Nanobody edits against a DUF1659 domain-containing protein

The target is a DUF1659 domain-containing protein from Youngiibacter.

Target sequence: MAVSVNKETTALLITYIKEVVNGKTTYESRRFRNFKTAALPEDIHEIAAKISSLGEQATFSYKLEDVSSLAAV

Starting nanobody, numbered sequentially along the chain: QVQLVESGGRLVQTGGSLRLSCAASGDTISNYVMGWFRQAPGKEREFVAAISSRRSSAYYADSVAGRFTISRDNAKNTVALQMNSLKPEDTAIYYCAALGGSYSGNPGTYWGQGTQVTVSS

Predicted complex (target, then binder):
Amino acid sequence: MAVSVNKETTALLITYIKEVVNGKTTYESRRFRNFKTAALPEDIHEIAAKISSLGEQATFSYKLEDVSSLAAV
Amino acid sequence: QVQLVESGGRLVQTGGSLRLSCAASGDTISNYVMGWFRQAPGKEREFVAAISSRRSSAYYADSVAGRFTISRDNAKNTVALQMNSLKPEDTAIYYCAALGGSYSGNPGTYWGQGTQVTVSS
């Protein structure tokens, strides 16, 4: 029995530094979806960097979240 | 310098579709990340969608993912936003943006004047 894997979505998670108070850092995250599956890391980073540059908050990290479906064939 | 003019905003019913267009002049958009943003009355401008400069890789806010599609046509120097399954919360002024940077001769962000989209029940 074979199992297929289909990548359905890739989401970009940008985490910002919200504030630093008494040495404690709090964070805020925003999710952006790319539902086309062929995005290259260079294109993803370009978009993330430009979006981040519009905000007042410092960027902490960029992460990718992939969602794939599994089906028996 | 890039000048951006949005068009296509109008009143539509919930569940309807609408296509916005953004015509650019003064520079080619081929080296810009192009984006759509929106602002409802009394709210901050929020990100809707962006498309990469080199390959048509697109990203969307969670609130519109699966319903909206951004595209670009570098030969016509235009960007489009196809909006499907519209909801009353999509009501806003929609702005086209050219996000400059490493690949352009004019670093900076350029905005259109916006086009009003209203989604009724």
């Amino acid at each position: 029995m074979a199992v297929s894997v289909n990548k359905e979505t890739t989401a970009l998670l940008i985490t910002y530094i919200k504030e630093v108070v008494n040495g404690k850092t709090t964070y805020e995250s925003r999710r952006f979806r790319n539902f086309k599956t062929a995005a290259l890391p260079e294109d993803i980073h370009e978009i993330a960097a430009k979006i981040s540059s519009l905000g007042e908050q410092a960027t902490f990290s960029y992460k990718l979240e992939d969602v794939s479906s599994l089906a028996a064939v | 310098q890039v000048q951006l003019v949005e068009s296509g905003g109008r009143l539509v019913q919930t569940g309807g579709s609408l296509r916005l267009s953004c015509a650019a002049s003064g520079d080619t958009i081929s080296n810009y990340v192009m984006g759509w943003f929106r602002q409802a009355p009394g709210k901050e401008r929020e990100f809707v969608a962006a498309i990469s400069s080199r390959r048509s890789s697109a990203y969307y806010a969670d609130s519109v993912a699966g319903r909206f599609t951004i595209s670009r046509d570098n030969a016509k120097n235009t960007v489009a936003l196809q909006m499907n399954s519209l909801k009353p919360e999509d009501t806003a002024i929609y702005y086209c943006a050219a996000l400059g940077g490493s690949y352009s001769g004019n670093p900076g962000t350029y905005w259109g004047q916006g086009t009003q989209v209203t989604v009724s029940s």

All structures and outcomes here come from a structural model, so they are plausible predictions that no experiment has checked.

Q: What does Y59L do in the nanobody's CDR2?

A: Predicted binding is improved. Tyrosine lies against the target's F32, R33 and I47. Leucine keeps F32 and I47 and trades R33 for L12 and N34, while the binder's A65 reaches target F35. A flexible, nonpolar side chain probably suits this largely hydrophobic patch. The variant becomes the parent, the design on which further edits are made.

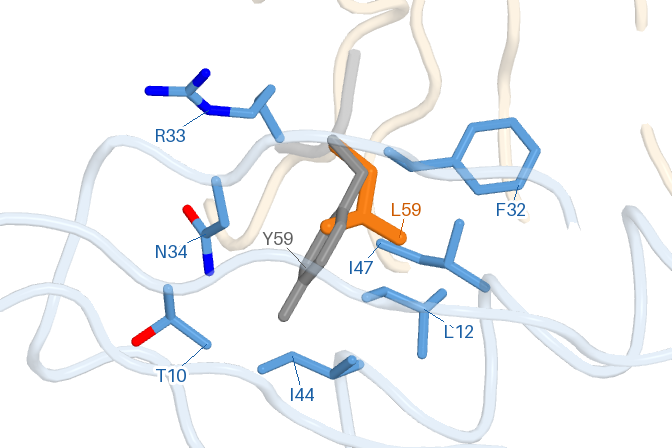
Y59L is shown near target L12, F32, R33, N34 and I47, with the old side chain gray, the new one orange and target residues blue. Dashes in these pictures mark polar contacts in a single prediction; the text follows the consensus of the predictions, so the two can differ.

Q: What happens with L59Q at the same position?

A: The variant ranks worse. The model cannot place it reliably, so there are no new contacts to compare. Glutamine's amide may be a poor substitute for leucine beside the target's L12, F32 and I47. The parent keeps L59.

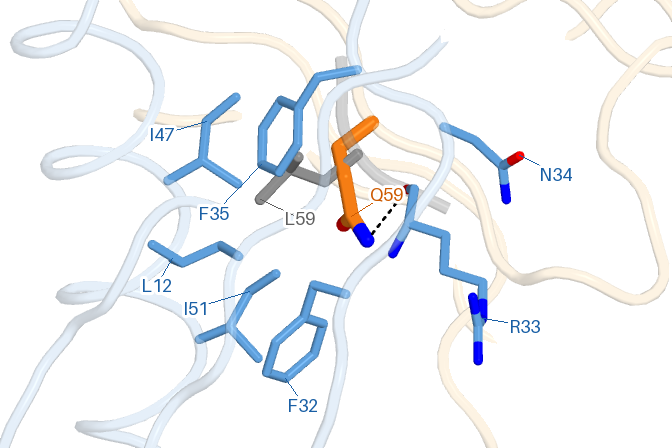
L59Q is shown with target L12, F32, N34 and I47.

Q: How does A50L, at the start of CDR2, fare?

A: It comes out ahead in the prediction. Alanine only grazes target I47, whereas leucine rests against both I47 and I51, plausibly filling space over the hydrophobic face of the target's helix. Nearby, the binder's F47 loses target I51, its L59 trades L12 for F35, and its Y60 shifts its backbone hydrogen bonding from R33 to N34. A50L is carried forward.

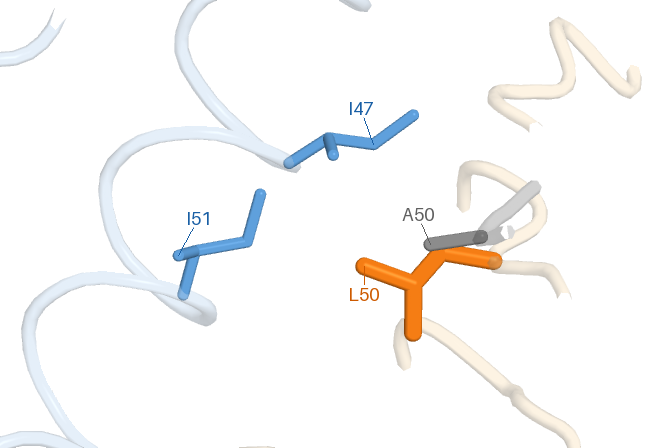
A50L is shown with target I47 and I51.

Q: What is the effect of S52N in CDR2?

A: The predicted effect is negative. Serine sits against the target's D43 and I47, and asparagine keeps both while adding a hydrogen bond to D43. These contacts do not explain the setback. S52 stays.

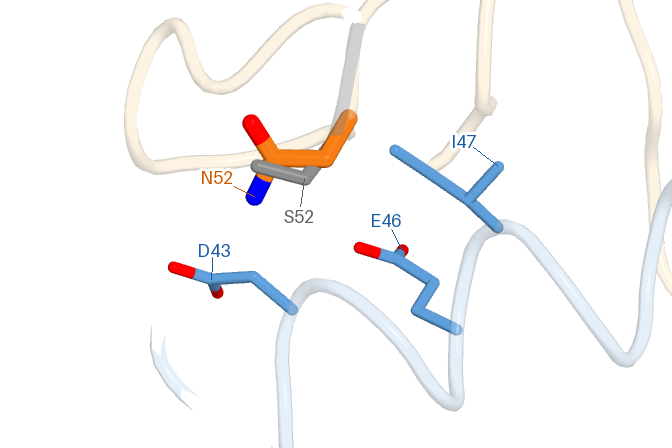
S52N is shown with target D43, E46 and I47.

Q: What comes of A58W, further along CDR2?

A: This edit is predicted to be helpful. Alanine only skims the target's loop at N34, F35 and K36. Tryptophan lies against K36, and the two backbones form a hydrogen bond. The broad ring may cover the hydrocarbon part of the lysine and help hold the chains together.

The rest of CDR2 adjusts. The binder's R55 lets go of target L40 and D43, its R54 takes over the salt bridge to D43, and its S56 hydrogen-bonds to K36 and D43. W58 joins the parent.

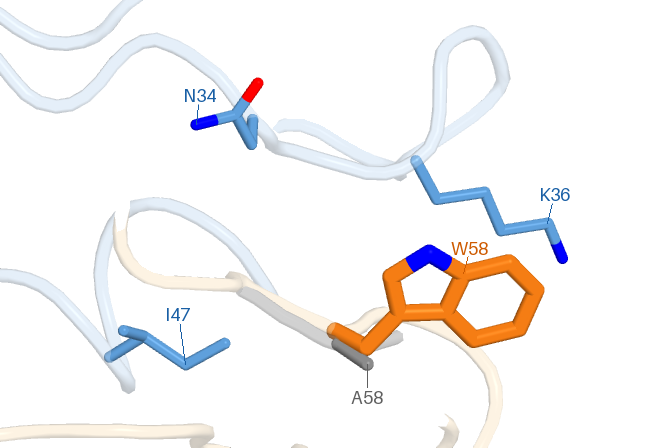
A58W is shown with target N34, K36 and I47.

Q: How does S52K compare with the parent?

A: Predicted binding is reduced. Lysine forms salt bridges with the target's D43 and E46 but gives up serine's contact with I47. The binder's R55 returns to L40 and D43, yet its L50 loses I47 and its S53 loses its hydrogen bonding to E46. The long side chain seems to attract the acids at the expense of its neighbours' fit. The edit is dropped.

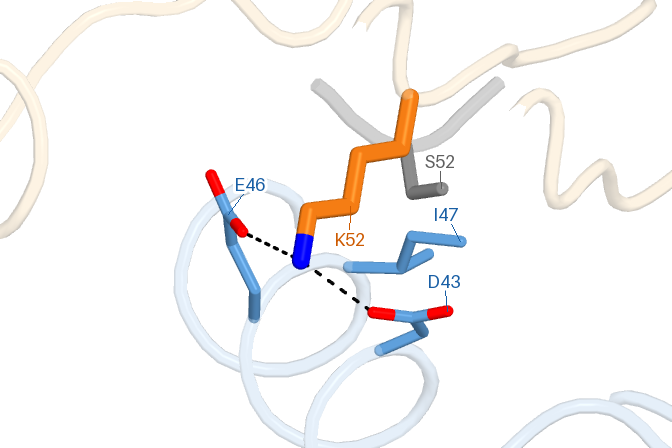
S52K is shown with target D43, E46 and I47.

Q: What does S57Y do in CDR2?

A: It ranks far worse. The parent's serine nestles against target A39 and D43, hydrogen-bonding to D43 and to the backbone of L40. With tyrosine, the model finds no trustworthy arrangement. The ring is probably too large for the spot where the target's loop runs into its helix. S57 is retained.

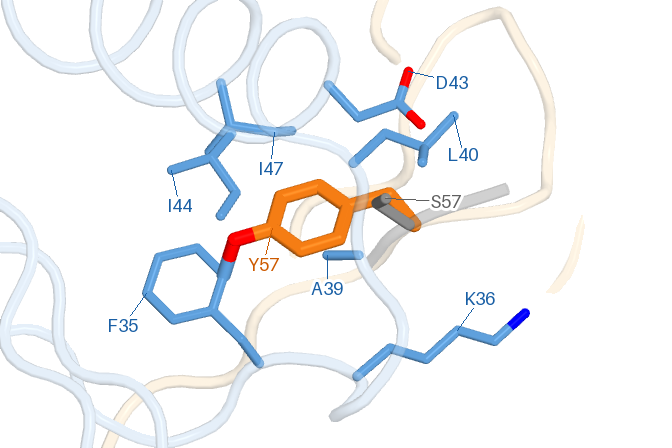
S57Y is shown with target A39, L40, D43 and I47.

Q: How does S52N fare in the parent that carries W58?

A: It comes out behind in the prediction here too. Asparagine again hydrogen-bonds to target D43 and touches I47. This time the binder's S53 loses its backbone hydrogen bond to E46, and its S57 loses both the contact with A39 and the hydrogen bond to D43. Asparagine may be crowding the loop and competing for D43. The parent stays as it is.

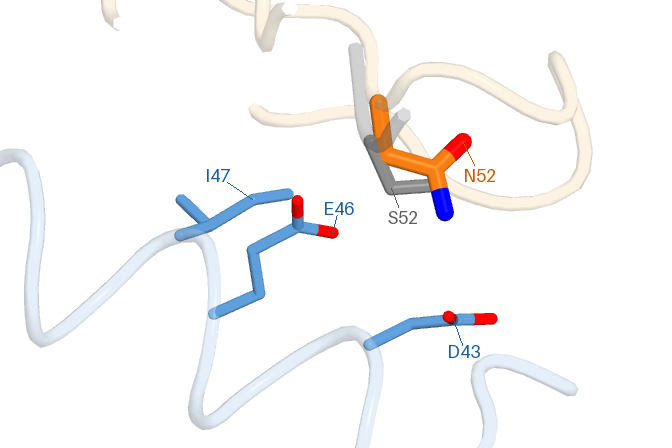
S52N is shown in the W58 background with target D43, E46 and I47.

Q: What happens when R54K and L59Y are made together in CDR2?

A: Predicted binding is improved. At binder position 54, arginine's salt bridge to target D43 gives way to a lysine that only brushes D43 and E46. At 59, the restored tyrosine keeps F32 and F35 and exchanges N34 and I47 for R33. The binder's F47 now meets target I51 and L54, and its R55 regains L40, while S56 loses its hydrogen bonds to K36 and D43.

Neither edit is tested alone in this parent, so neither can take the credit. Leucine ranked above tyrosine earlier, so either the preference at 59 depends on its surroundings or R54K outweighs it. Both edits are carried forward.

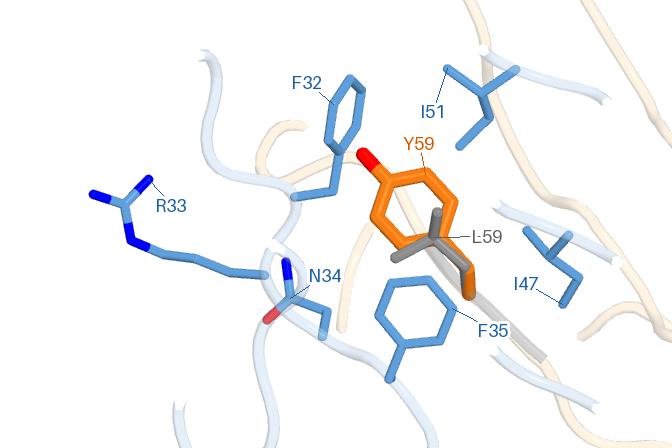
The L59Y edit is shown with target F32, R33, F35 and I47.

Q: What is the result of R55K, in the turn of CDR2?

A: The predicted effect is strongly negative. In this parent, arginine lies along the target's L40 and E42 and forms salt bridges with E42 and D43. Lysine holds no lasting contact with the target. The binder's S57 also loses A39 and its hydrogen bond to D43, although S56 bonds to D43 and V33 reaches I47. Positive charge alone is apparently not enough, and arginine's reach and broad guanidinium group may be what spans the acids. R55 stays.

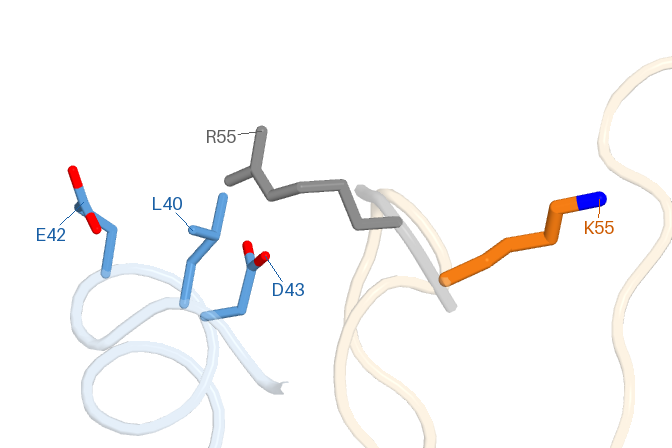
R55K is shown with target L40, E42 and D43.

Q: What does S52G change?

A: The variant ranks worse. Without a side chain, the position loses its fit against target D43 and I47 and is only faintly in touch with E46 and I47. The binder's R55 loses L40 and its salt bridges, despite new contacts from S56 to D43 and from D62 to R33. With asparagine and lysine also behind, serine seems to be the size that supports this loop without crowding it, and it is kept.

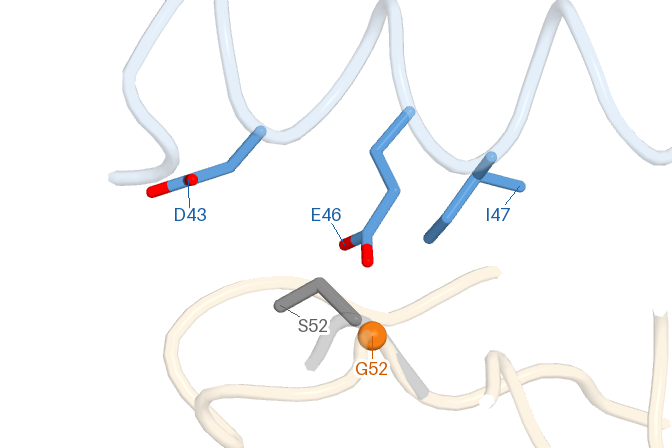
S52G is shown with target D43, E46 and I47.

Q: How does Y59H turn out?

A: Predicted binding is essentially unchanged. Histidine keeps tyrosine's contacts with target F32 and F35, and it hydrogen-bonds to the backbone of R33 instead of leaning on that residue. The binder's F47 loses target I51 and L54, so gains and losses may cancel. A smaller, more polar ring appears to be tolerated, but the parent keeps Y59.

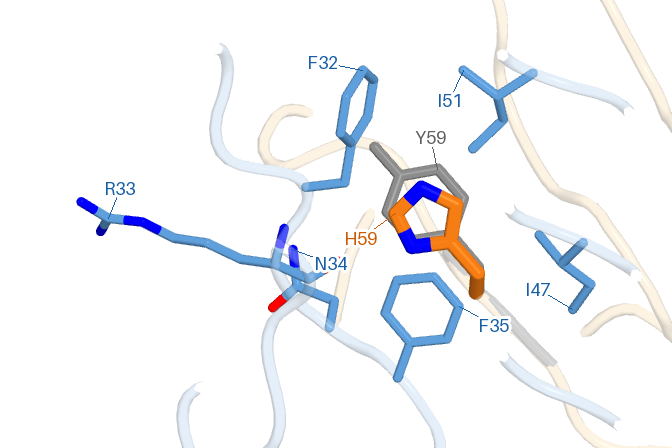
Y59H is shown with target F32, R33 and F35.

Q: What follows from S53I in CDR2?

A: It comes out far behind in the prediction. Serine hydrogen-bonds to target E46 through both its backbone and its hydroxyl. Isoleucine keeps the backbone bond but can only rest its side chain against the glutamate, and elsewhere the binder's D62 gains contact with R33. Replacing a hydrogen-bond donor with hydrocarbon beside a charged group is the likely cost. S53 remains.

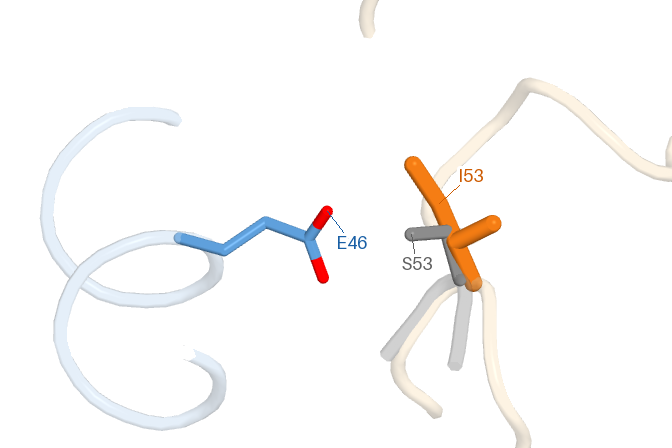
S53I is shown with target E46.

Q: What does the charge reversal R55E do?

A: Predicted binding is sharply reduced. Glutamate keeps none of arginine's hold on target L40, E42 and D43. The binder's S52 slips from D43, and its S57 loses A39 and its hydrogen bond to D43, while V33 and S56 make the same gains as with R55K. Repulsion from the target's acids may contribute, but lysine also falls far behind, so losing arginine is the more likely main cause. The edit is discarded.

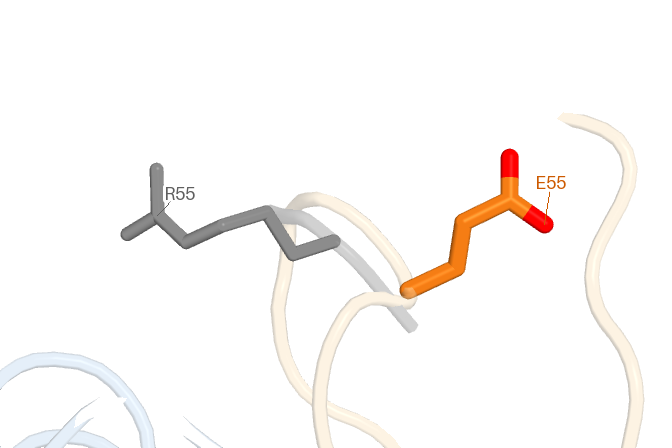
R55E is shown with the old binder laid onto the new pose, and no target residue is close enough to be drawn.

Q: How do S57I and W58D fare as a pair?

A: Together they are predicted to be very harmful. Isoleucine still touches target A39 and D43 but cannot make serine's hydrogen bond to D43. Aspartate forms a salt bridge with K36, giving up tryptophan's contact along N34, F35 and K36 and the backbone bond to K36.

The binder's Y60 also loses its pairing with the backbone of N34, and its F47 leaves target I51 and L54, though Y59 gains a bond to the backbone of R33. Either edit or both could be responsible, and neither is kept.

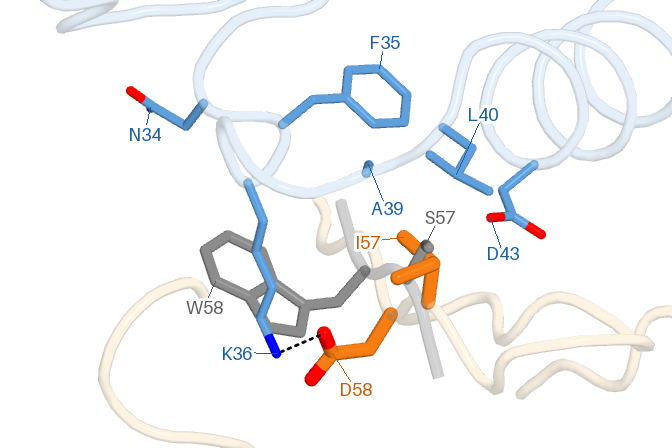
S57I and W58D are shown with target N34, F35, K36, A39 and D43.

Q: What happens when S53N is combined with Y59S?

A: The variant ranks far worse. Its placement on the target is too uncertain to read contacts from. Asparagine could disturb the hydrogen bonding to target E46, and serine is probably too small to cover F32, R33 and F35 as tyrosine does. Their shares cannot be separated, and the parent keeps S53 and Y59.

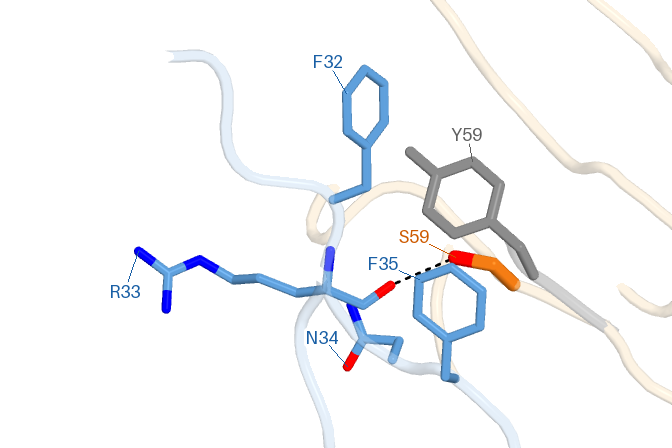
The Y59S edit is shown with target F32, R33, N34 and F35.

Q: What is the effect of W58P?

A: Predicted binding is greatly reduced. Proline still touches target K36 but loses N34, F35 and the backbone hydrogen bond. The binder's Y59 picks up N34 and I47, while its S57 leaves A39 and its F47 leaves target I51 and L54. Proline has neither a backbone NH nor tryptophan's broad surface, and either lack could weaken the pairing with the target's loop. W58 stays.

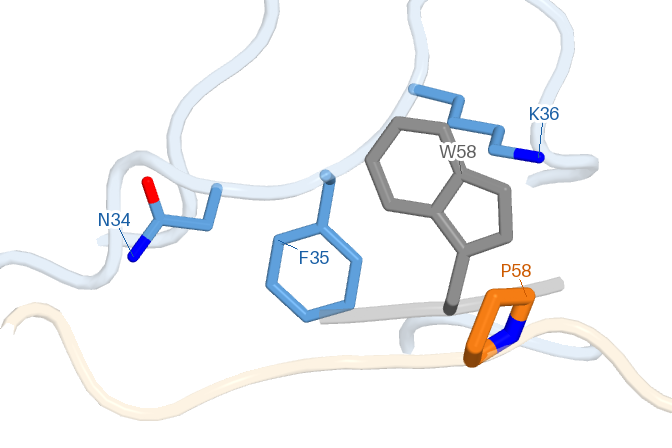
W58P is shown with target N34, F35 and K36.

Q: Which design is best overall?

A: It is the parent produced by R54K and L59Y. Since position 59 has returned to tyrosine, it differs from the start by A50L, R54K and A58W. It ranks far better than the starting nanobody, and its predicted interface is confident.

Final sequence: QVQLVESGGRLVQTGGSLRLSCAASGDTISNYVMGWFRQAPGKEREFVALISSKRSSWYYADSVAGRFTISRDNAKNTVALQMNSLKPEDTAIYYCAALGGSYSGNPGTYWGQGTQVTVSS

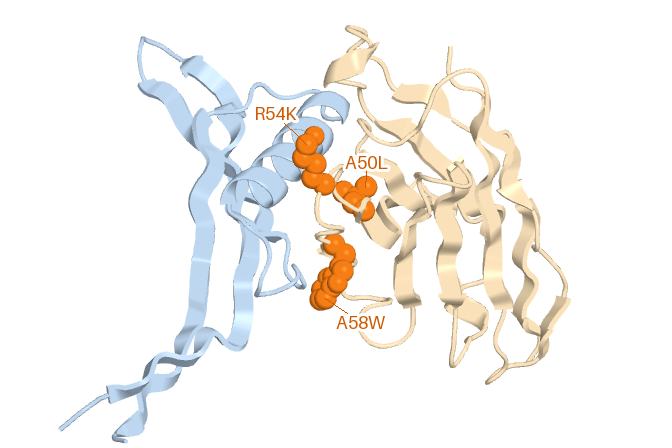
The whole final complex is shown with the target pale blue, the binder pale orange and the side chains that differ from the start as orange spheres.

Q: What does this target want from a binder?

A: The predictions favor an interface carried mainly by CDR2. Against the target's acidic E42, D43 and E46, they favor arginine at binder position 55 and small serines at 52, 53 and 57, with S53 hydrogen-bonding to E46 and S57 to D43.

Over the target's hydrophobic I47 and I51, they favor leucine at binder position 50. The binder's V33, F37, F47, L99 and T109 cover more of that helix, out to target L54, though none of them is varied here.

Along the target's F32 to K36, the predictions favor tryptophan at binder position 58, with backbone pairing at 58 and 60. Position 59 does well with leucine or a ring such as tyrosine or histidine, depending on the parent. The binder's K54 makes little contact, and its separate value is unknown.

The predictions argue against replacing R55, even with lysine, and against enlarging or removing the side chain at 52. They also disfavor isoleucine at 53, tyrosine at 57, proline at 58 and glutamine at 59. A new salt bridge or hydrogen bond is no assurance of better predicted binding, especially when neighbouring contacts are lost.